The target was a putative HD phosphohydrolase family protein, possibly a single domain of it. Its site lay mainly on helices and loops near the N-terminus, where hydrophobic side chains mixed with polar and charged ones, and extended to a patch later in the chain.

Target sequence: MRQMLAALATRGVLTPALALAVWGHDLVYDPRAADNEARSAEVFGAWLAAQGADPALREQVTALILATRHTDPPHTCEEALLVDADLSILGASTSAFDAYDRAIRQEYAHVPWPLYREGRRRVLEGFLERGILYHTPEFALLDVPARLNLRRALQKLH

Starting minibinder, 82 residues: ESFIEKKLQKMEKPILKILKHYNDAKKNKLSPTASVSEFIKDLLELADEYDSITSEIFENHFKNKFFSKDFSDFFDDDFFSI

Modelled complex:
Amino acid sequence: MRQMLAALATRGVLTPALALAVWGHDLVYDPRAADNEARSAEVFGAWLAAQGADPALREQVTALILATRHTDPPHTCEEALLVDADLSILGASTSAFDAYDRAIRQEYAHVPWPLYREGRRRVLEGFLERGILYHTPEFALLDVPARLNLRRALQKLH
Amino acid sequence: ESFIEKKLQKMEKPILKILKHYNDAKKNKLSPTASVSEFIKDLLELADEYDSITSEIFENHFKNKFFSKDFSDFFDDDFFSI
């Protein structure tokens, strides 16, 4: 969360809608569910309404959270910025990325290494196979560092 | 649901600050980026606190499920989340 907010803020593009979307986008998390983002948008949207949030702002935030599915190309500039911020850890410094990569292993410490290795390899290779990793000019400089980090992480998986 | 409610409770303070800034900026016809620029440091500190707390909540929640773990869960969206 902090990393996404900082990425948007340092680029001068953080808005209230983007900040709210960052806070709400992973609210519902079930590793076996295919609709986590839709559920997050629904639950967070209803909660924002209970807090008195402006209806136009709630609709904007809901659309932003749904964009984090990564299933379709982003339709607006704000959606593209959020999607790129969601992946910005990939293009972080070597030390920040390696710490993130270790934290992922620790989160799944109960998964046997052979299964973790195969699943993680597929995810990392999936990112490297994308023609476009970052959609916005604001995040474009992260492409080369991100691909170097991904290749290094893959080497550690064998 | 209790896990989601705990997350909502911990994010209430930062969200109410964002909503207040949105509403104040709207009344003053300020740009969206101007509405958050003055409290970015405060937001980042609240995000650090939230990330630390949610990591603890997540770990406790999934420890209780792992005794009956189906290995097929390993191939779910967890590896697609960044």
């Amino acid at each position: 969360m902090r990393q996404m907010l900082a990425a948007l803020a340092t680029r001068g593009v953080l808005t209230p809608a983007l900040a709210l979307a960052v806070w709400g986008h992973d609210l519902v998390y079930d590793p076996r569910a295919a609709d986590n983002e839709a559920r997050s948008a629904e639950v967070f949207g209803a909660w924002l309404a209970a807090q008195g949030a402006d209806p136009a702002l709630r609709e904007q935030v809901t659309a932003l959270i749904l964009a984090t599915r990564h299933t379709d190309p982003p339709h607006t500039c704000e959606e593209a910025l959020l999607v790129d911020a969601d992946l910005s850890i990939l293009g972080a410094s070597t030390s920040a990325f390696d710490a993130y990569d270790r934290a992922i292993r620790q989160e799944y410490a109960h998964v046997p290494w052979p299964l973790y290795r195969e699943g993680r390899r597929r995810v990392l290779e999936g990112f490297l196979e994308r023609g476009i990793l970052y959609h916005t000019p604001e995040f474009a400089l992260l492409d080369v560092p991100a691909r170097l980090n991904l290749r290094r992480a893959l080497q550690k998986l064998h | 649901e209790s896990f989601i409610e705990k997350k909502l409770q911990k994010m209430e303070k930062p969200i109410l600050k964002i909503l207040k800034h949105y509403n104040d900026a709207k009344k003053n016809k300020l740009s969206p980026t101007a509405s958050v620029s003055e409290f970015i440091k405060d937001l980042l500190e609240l995000a650090d606190e939230y990330d630390s707390i949610t990591s603890e909540i997540f770990e406790n929640h999934f420890k209780n499920k792992f005794f009956s773990k189906d290995f097929s869960d390993f191939f779910d969206d967890d590896f697609f989340s960044i």

All structures and binding outcomes here were computed by prediction, not measured in a laboratory. Each step mutated the baseline, meaning the best binder so far, and mutated positions always belong to the binder.

## Step 1: Y22K, K26Y

Helix 1 took Y to K at position 22 and K to Y at position 26. Y22 had touched target P16 and L57 and hydrogen-bonded to target D54, with which K26 formed a salt bridge. Predicted affinity came out behind the baseline. Both bonds to D54 vanished, a likely cause, and the mutations were dropped.

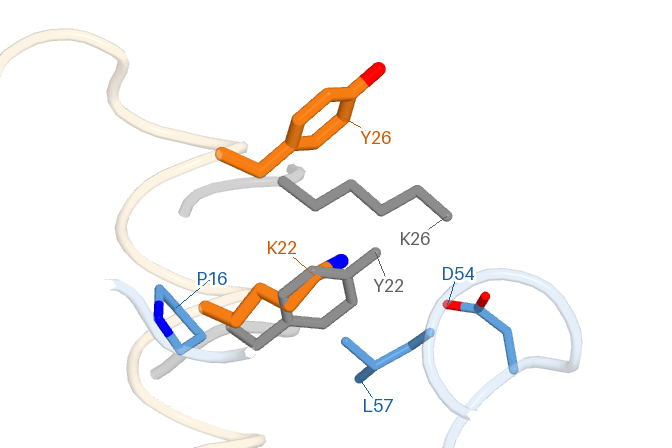
Y22K and K26Y near target P16, D54 and L57, with old side chains gray, new ones orange and target residues blue. Dashes in these pictures mark polar contacts in a single prediction; the discussion ignores those that don't recur across predictions.

## Step 2: S35F, V36P

The loop after helix 1 took S to F at position 35 and V to P at position 36. S35 had grazed target P16, while V36 lay against target L14, T15 and P16. The modelled interaction gained strength, making this the new baseline. F35 took over that patch as P36 left it. The larger ring may have buried more surface, though neither mutation was tested alone.

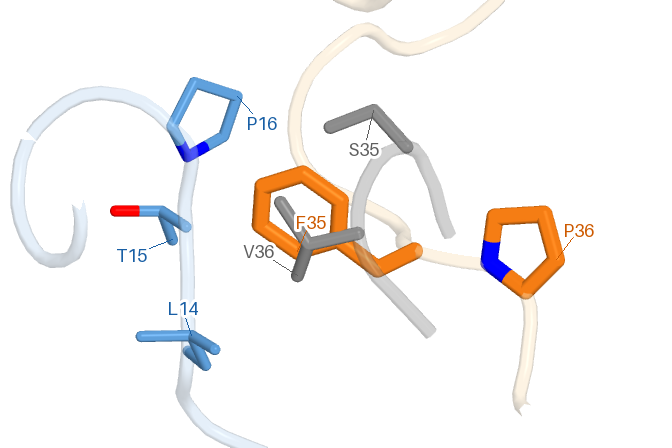
S35F and V36P beside target L14, T15 and P16.

## Step 3: L43K, I82V

The mutations were L to K at position 43 in helix 2 and I to V at position 82, the C-terminus. L43 had brushed target L5 and W23; I82 had contacted target L87 and F127. The predicted verdict was a large loss. The binder shifted and V82 disengaged. K43 stayed near the same hydrophobic residues, where a charge may have been costly.

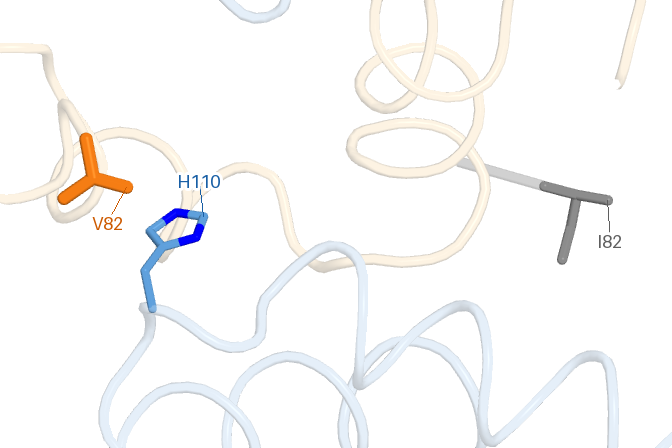
I82V near target H110, with the old binder laid onto the new pose.

## Step 4: F74I, F80A

Helix 3 took F to I at position 74, and helix 4 F to A at position 80. F74 had touched target V111, and F80 a broad patch including target Y108, Y116 and V123. The pair left predicted binding essentially unaltered and was not kept. Neither replacement held a steady contact, suggesting that these rings contributed little.

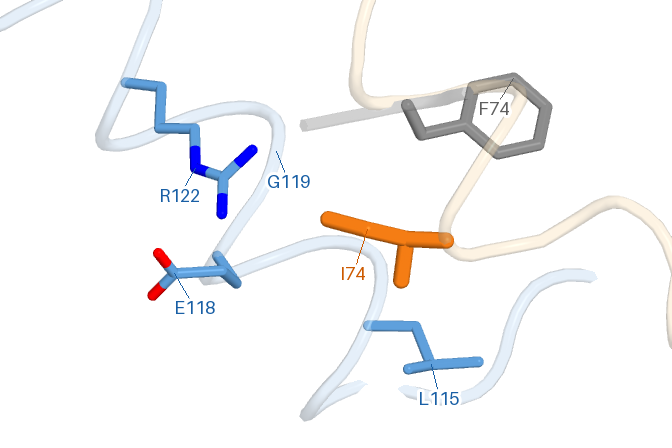
F74I near target L115, E118, G119 and R122, with the old binder overlaid on the new pose.

## Step 5: T33E, D78S

T to E at position 33, in the loop, came with D to S at position 78 in helix 4. T33 had rested on target T15; D78 had skimmed target A33 and A34. Computed affinity came out about even, so the baseline stood. In a shifted pose, S78 lay free and E33 approached the like-charged target E78, apparently at little net cost.

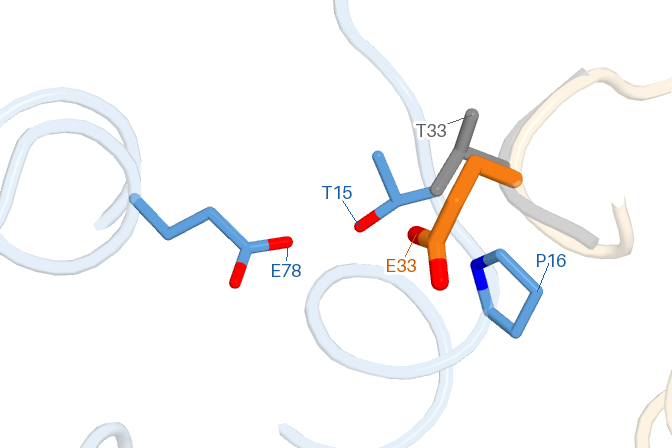
T33E with target T15, P16 and E78.

## Step 6: K7I, L44Y

Helix 1 took K to I at position 7, and helix 2 L to Y at position 44. K7 had hydrogen-bonded to the backbone of target D26 and L27; L44 had covered target R2, L5 and A6. The predicted interaction lost much strength against the baseline. The pose moved, with Y44 keeping those neighbors. Isoleucine cannot make lysine's side-chain hydrogen bonds, a plausible cause, although tyrosine's bulk may also have mattered.

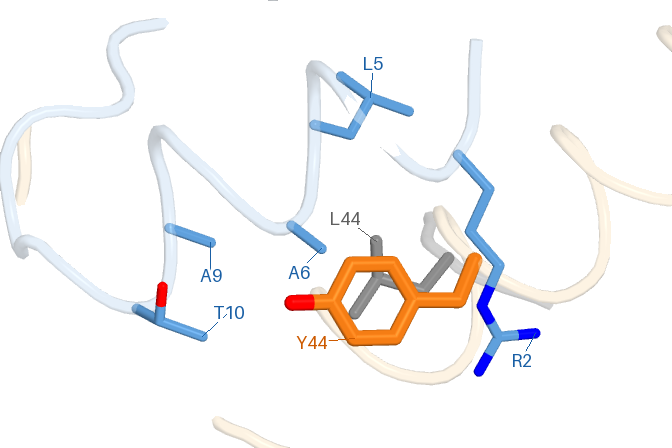
L44Y with target R2, L5, A6, A9 and T10.

## Step 7: F71L, F75Y

Helix 3 took F to L at position 71 and F to Y at position 75. F71 had met target P112 and L115, and F75 target L115 and E118. The computed verdict was neutral, and the baseline stayed. L71 retained target L115 while Y75 touched target E118 and G119, suggesting a tolerant patch.

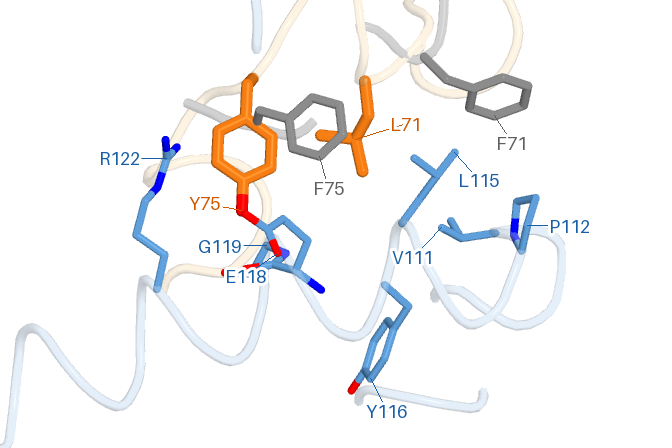
F71L and F75Y near target P112, L115, E118 and G119.

## Step 8: F66R, F71K

F to R at position 66 in helix 2 accompanied F to K at position 71. F66 had leaned on target H110, and F71 on target P112 and L115. These produced little change in expected binding and were not kept. The binder shifted, R66 only grazed target E107 and H110, and K71 came away, so both rings seemed dispensable.

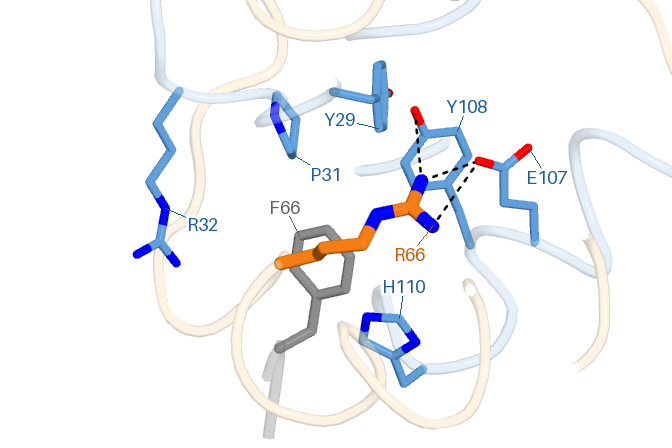
F66R near target Y29, E107, Y108 and H110.

## Step 9: I15R, F58L

Helix 1 took I to R at position 15, and helix 2 F to L at position 58. I15 had nestled among target L20, W23, F44 and W47; F58 had touched target Y29 and E107. Predicted affinity came out far behind the baseline. The binder could not be placed reliably, so its new contacts were unknown. Forcing a charge into that hydrophobic cluster was the likeliest problem.

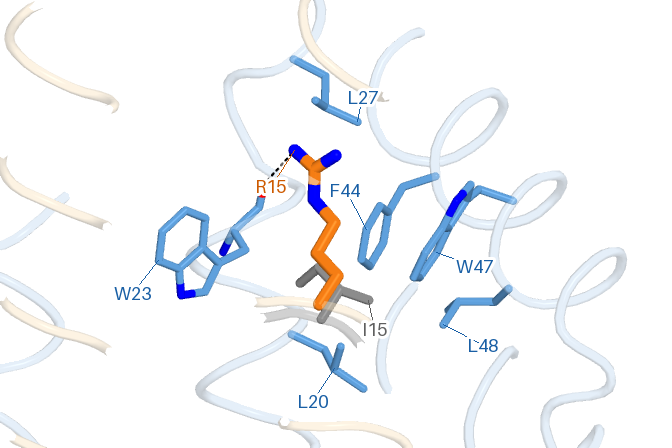
I15R with target L20, W23, F44 and W47.

## Step 10: K7W, F79W

K to W at position 7 came with F to W at position 79 in helix 4. K7 had bonded to the target backbone at D26 and L27; F79 had lain against target Y108, adding a backbone hydrogen bond. The modelled interaction was far weaker than the baseline's. Neither tryptophan found a steady partner. As in step 6, losing K7 was a plausible cause, but it was not isolated.

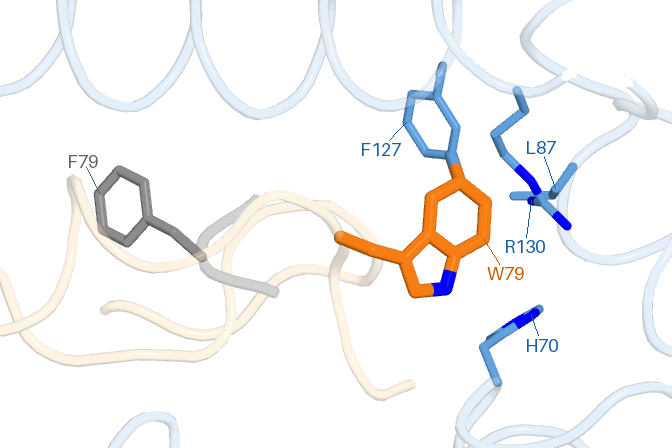
F79W near target H70, L87, F127 and R130, with the old binder overlaid on the new pose.

## Step 11: F58L, D73E

F to L at position 58 returned, with D to E at position 73 in helix 3. F58 had contacted target Y29 and E107, and D73 target R32. The predicted verdict was neutral, leaving the baseline in place. Both positions disengaged as the pose shifted. Their contacts therefore looked optional, pointing to I15R as the trouble in step 9.

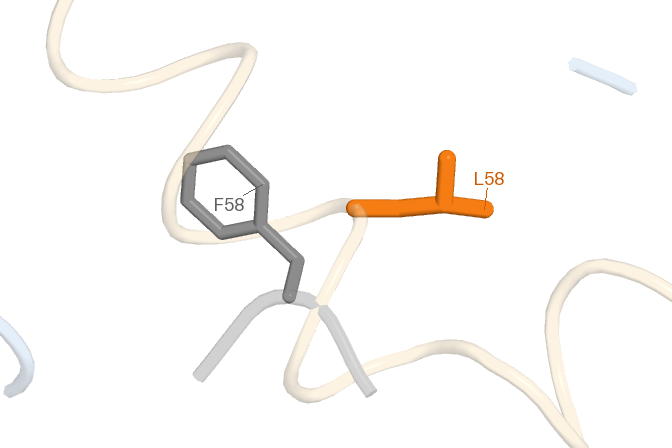
F58L, with the old binder overlaid on the new pose and no target residue close enough to draw.

## Step 12: Y50E, F74Y

Y to E at position 50 in helix 2 joined F to Y at position 74. Y50 had packed against target M1, and F74 against target V111. The result was much weaker predicted binding. E50 still touched M1, and Y74 moved to target L115. Since position 74 had tolerated isoleucine, the likelier cause was trading an aromatic ring for a charge beside methionine.

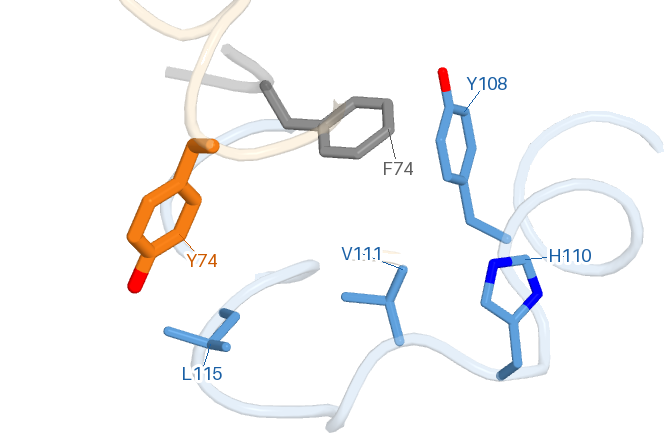
F74Y with target Y108, H110, V111 and L115.

## Step 13: L44P, A47G

Helix 2 took L to P at position 44 and A to G at position 47. L44 had covered target R2, L5 and A6, and A47 target M1, R2 and W23. Computed affinity fell far behind the baseline. The pose shifted, P44 scarcely reached R2, and G47 lost contact. Both replacements tend to destabilize helices, which probably compounded the lost packing.

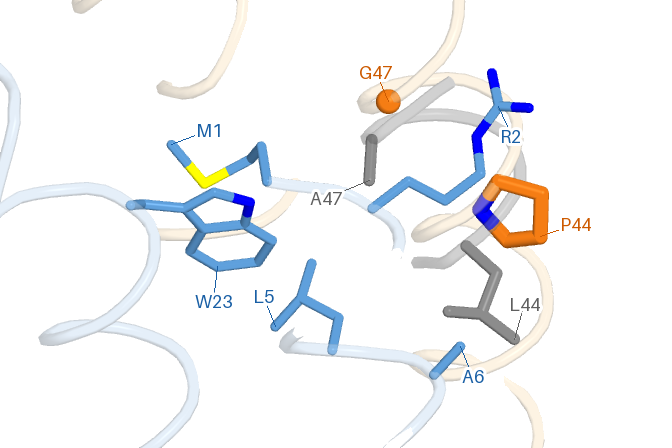
L44P and A47G with target M1, R2, L5, A6 and W23.

## Step 14: F35L, K69A

Two loop residues changed, F to L at position 35 and K to A at position 69. F35 had covered target L14, T15 and P16; K69 had no steady partner. The predicted interaction roughly kept its strength, and the baseline stayed. A69 remained free, while L35 held the same patch and added a backbone hydrogen bond to target L14, so an aromatic ring seemed unnecessary.

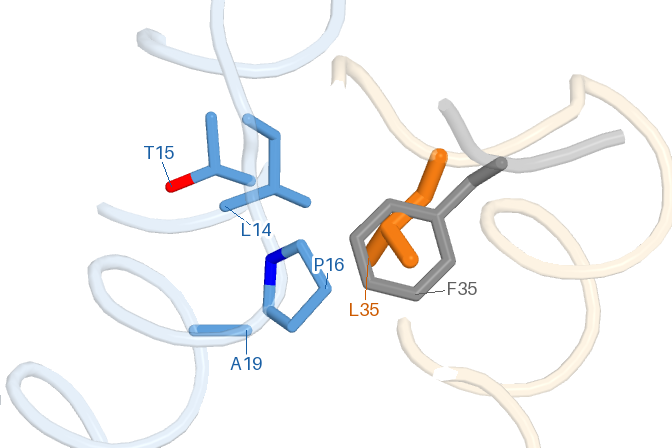
F35L with target L14, T15, P16 and A19.

## Step 15: F66A, F80A

The mutations were F to A at position 66 and F to A at position 80. F66 had touched target H110, and F80 the patch around target Y108 and Y116. The modelled verdict was neutral, and neither was kept. The pose shifted and both alanines lost contact, again suggesting that this patch added little.

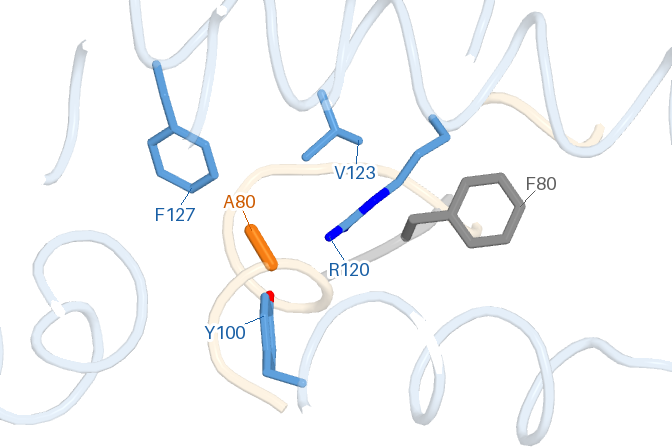
F80A near target Y100, R120, V123 and F127, with the old binder overlaid on the new pose.

## Step 16: L16Q, F62V

Helix 1 took L to Q at position 16, and helix 2 F to V at position 62. L16 had grazed target Q51; F62 had rested on target Y29 and P31. Together they produced tighter predicted binding and were carried forward. Q16 hydrogen-bonded to the backbone and side chain of target Q51, V62 met target Y108, and binder Y22 regained a bond to target D54 lost in step 2. The added hydrogen bonds may explain the gain, though neither mutation was isolated.

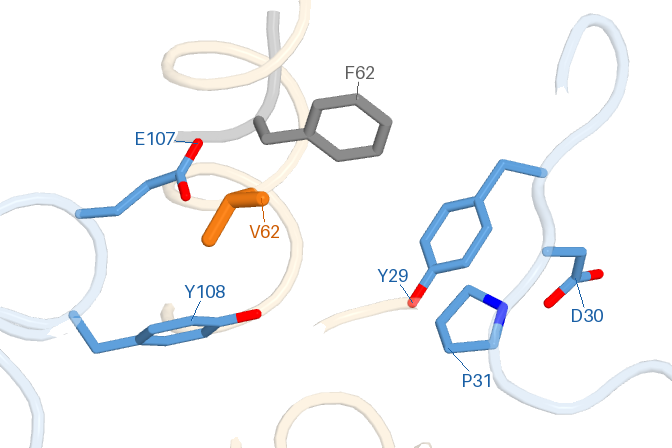
F62V with target Y29, P31, E107 and Y108.

## Step 17: F35V, D73E

F to V at position 35 came with D to E at position 73. F35 had covered target L14, T15 and P16; D73 had only brushed target R32. Predicted affinity came out far behind the new baseline. V35 gained a backbone bond to target L14 but lost T15, E73 lay free, and in the shifted pose binder K7 lost its bond to target L27. As D73E had been tolerated in step 11, valine was perhaps too short where leucine and phenylalanine fitted.

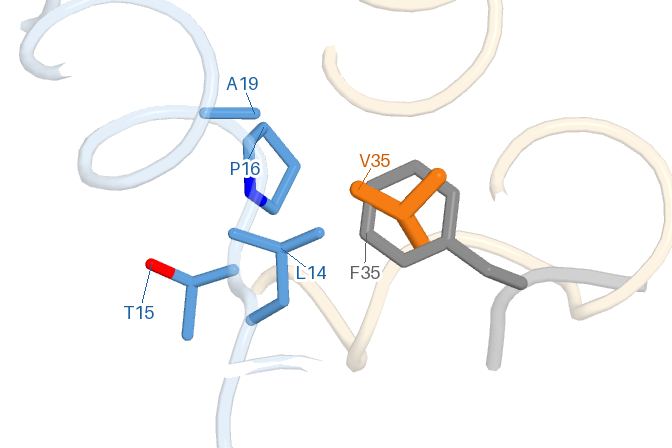
F35V with target L14, T15, P16 and A19.

## The resulting design

The best design came from step 16 and carried S35F, V36P, L16Q and F62V. It was predicted to bind far better than the start, with a confidently modelled interface.

Final sequence: ESFIEKKLQKMEKPIQKILKHYNDAKKNKLSPTAFPSEFIKDLLELADEYDSITSEIFENHVKNKFFSKDFSDFFDDDFFSI

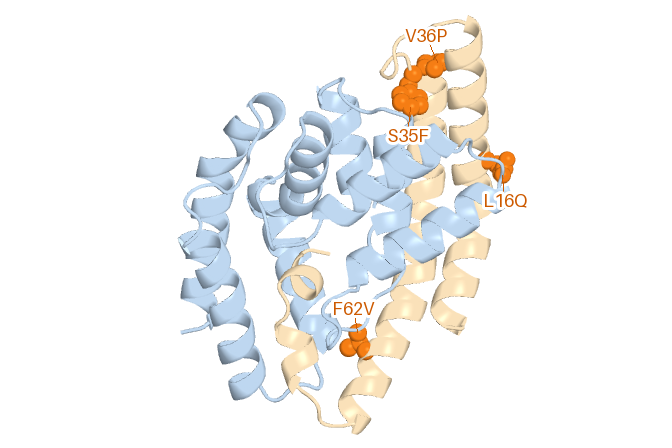
The final complex, with the target pale blue, the binder pale orange and side chains that differ from the start as orange spheres.

The predictions favored a binder anchored by helix 1, the following loop and the early part of helix 2. On helix 1, that meant a hydrophobic residue at 15 facing target W23, F44 and W47, flanked by polar partners: K7 for the target backbone at D26 and L27, Q16 for target Q51, and Y22 and K26 for target D54. Position 35 suited phenylalanine or leucine, alongside P36. Helix 2 did best with L43, L44, A47 and Y50 near the target's N-terminus, and valine at 62 accompanied the last gain. The rings at 58, 66, 71, 74 and 80 appeared replaceable.

Because mutations came in pairs, these assignments remained inferences. The predictions argued against charges at 15, 43 or 50, helix breakers at 44 and 47, valine at 35, and removing the polar bonds made from 7, 22 and 26.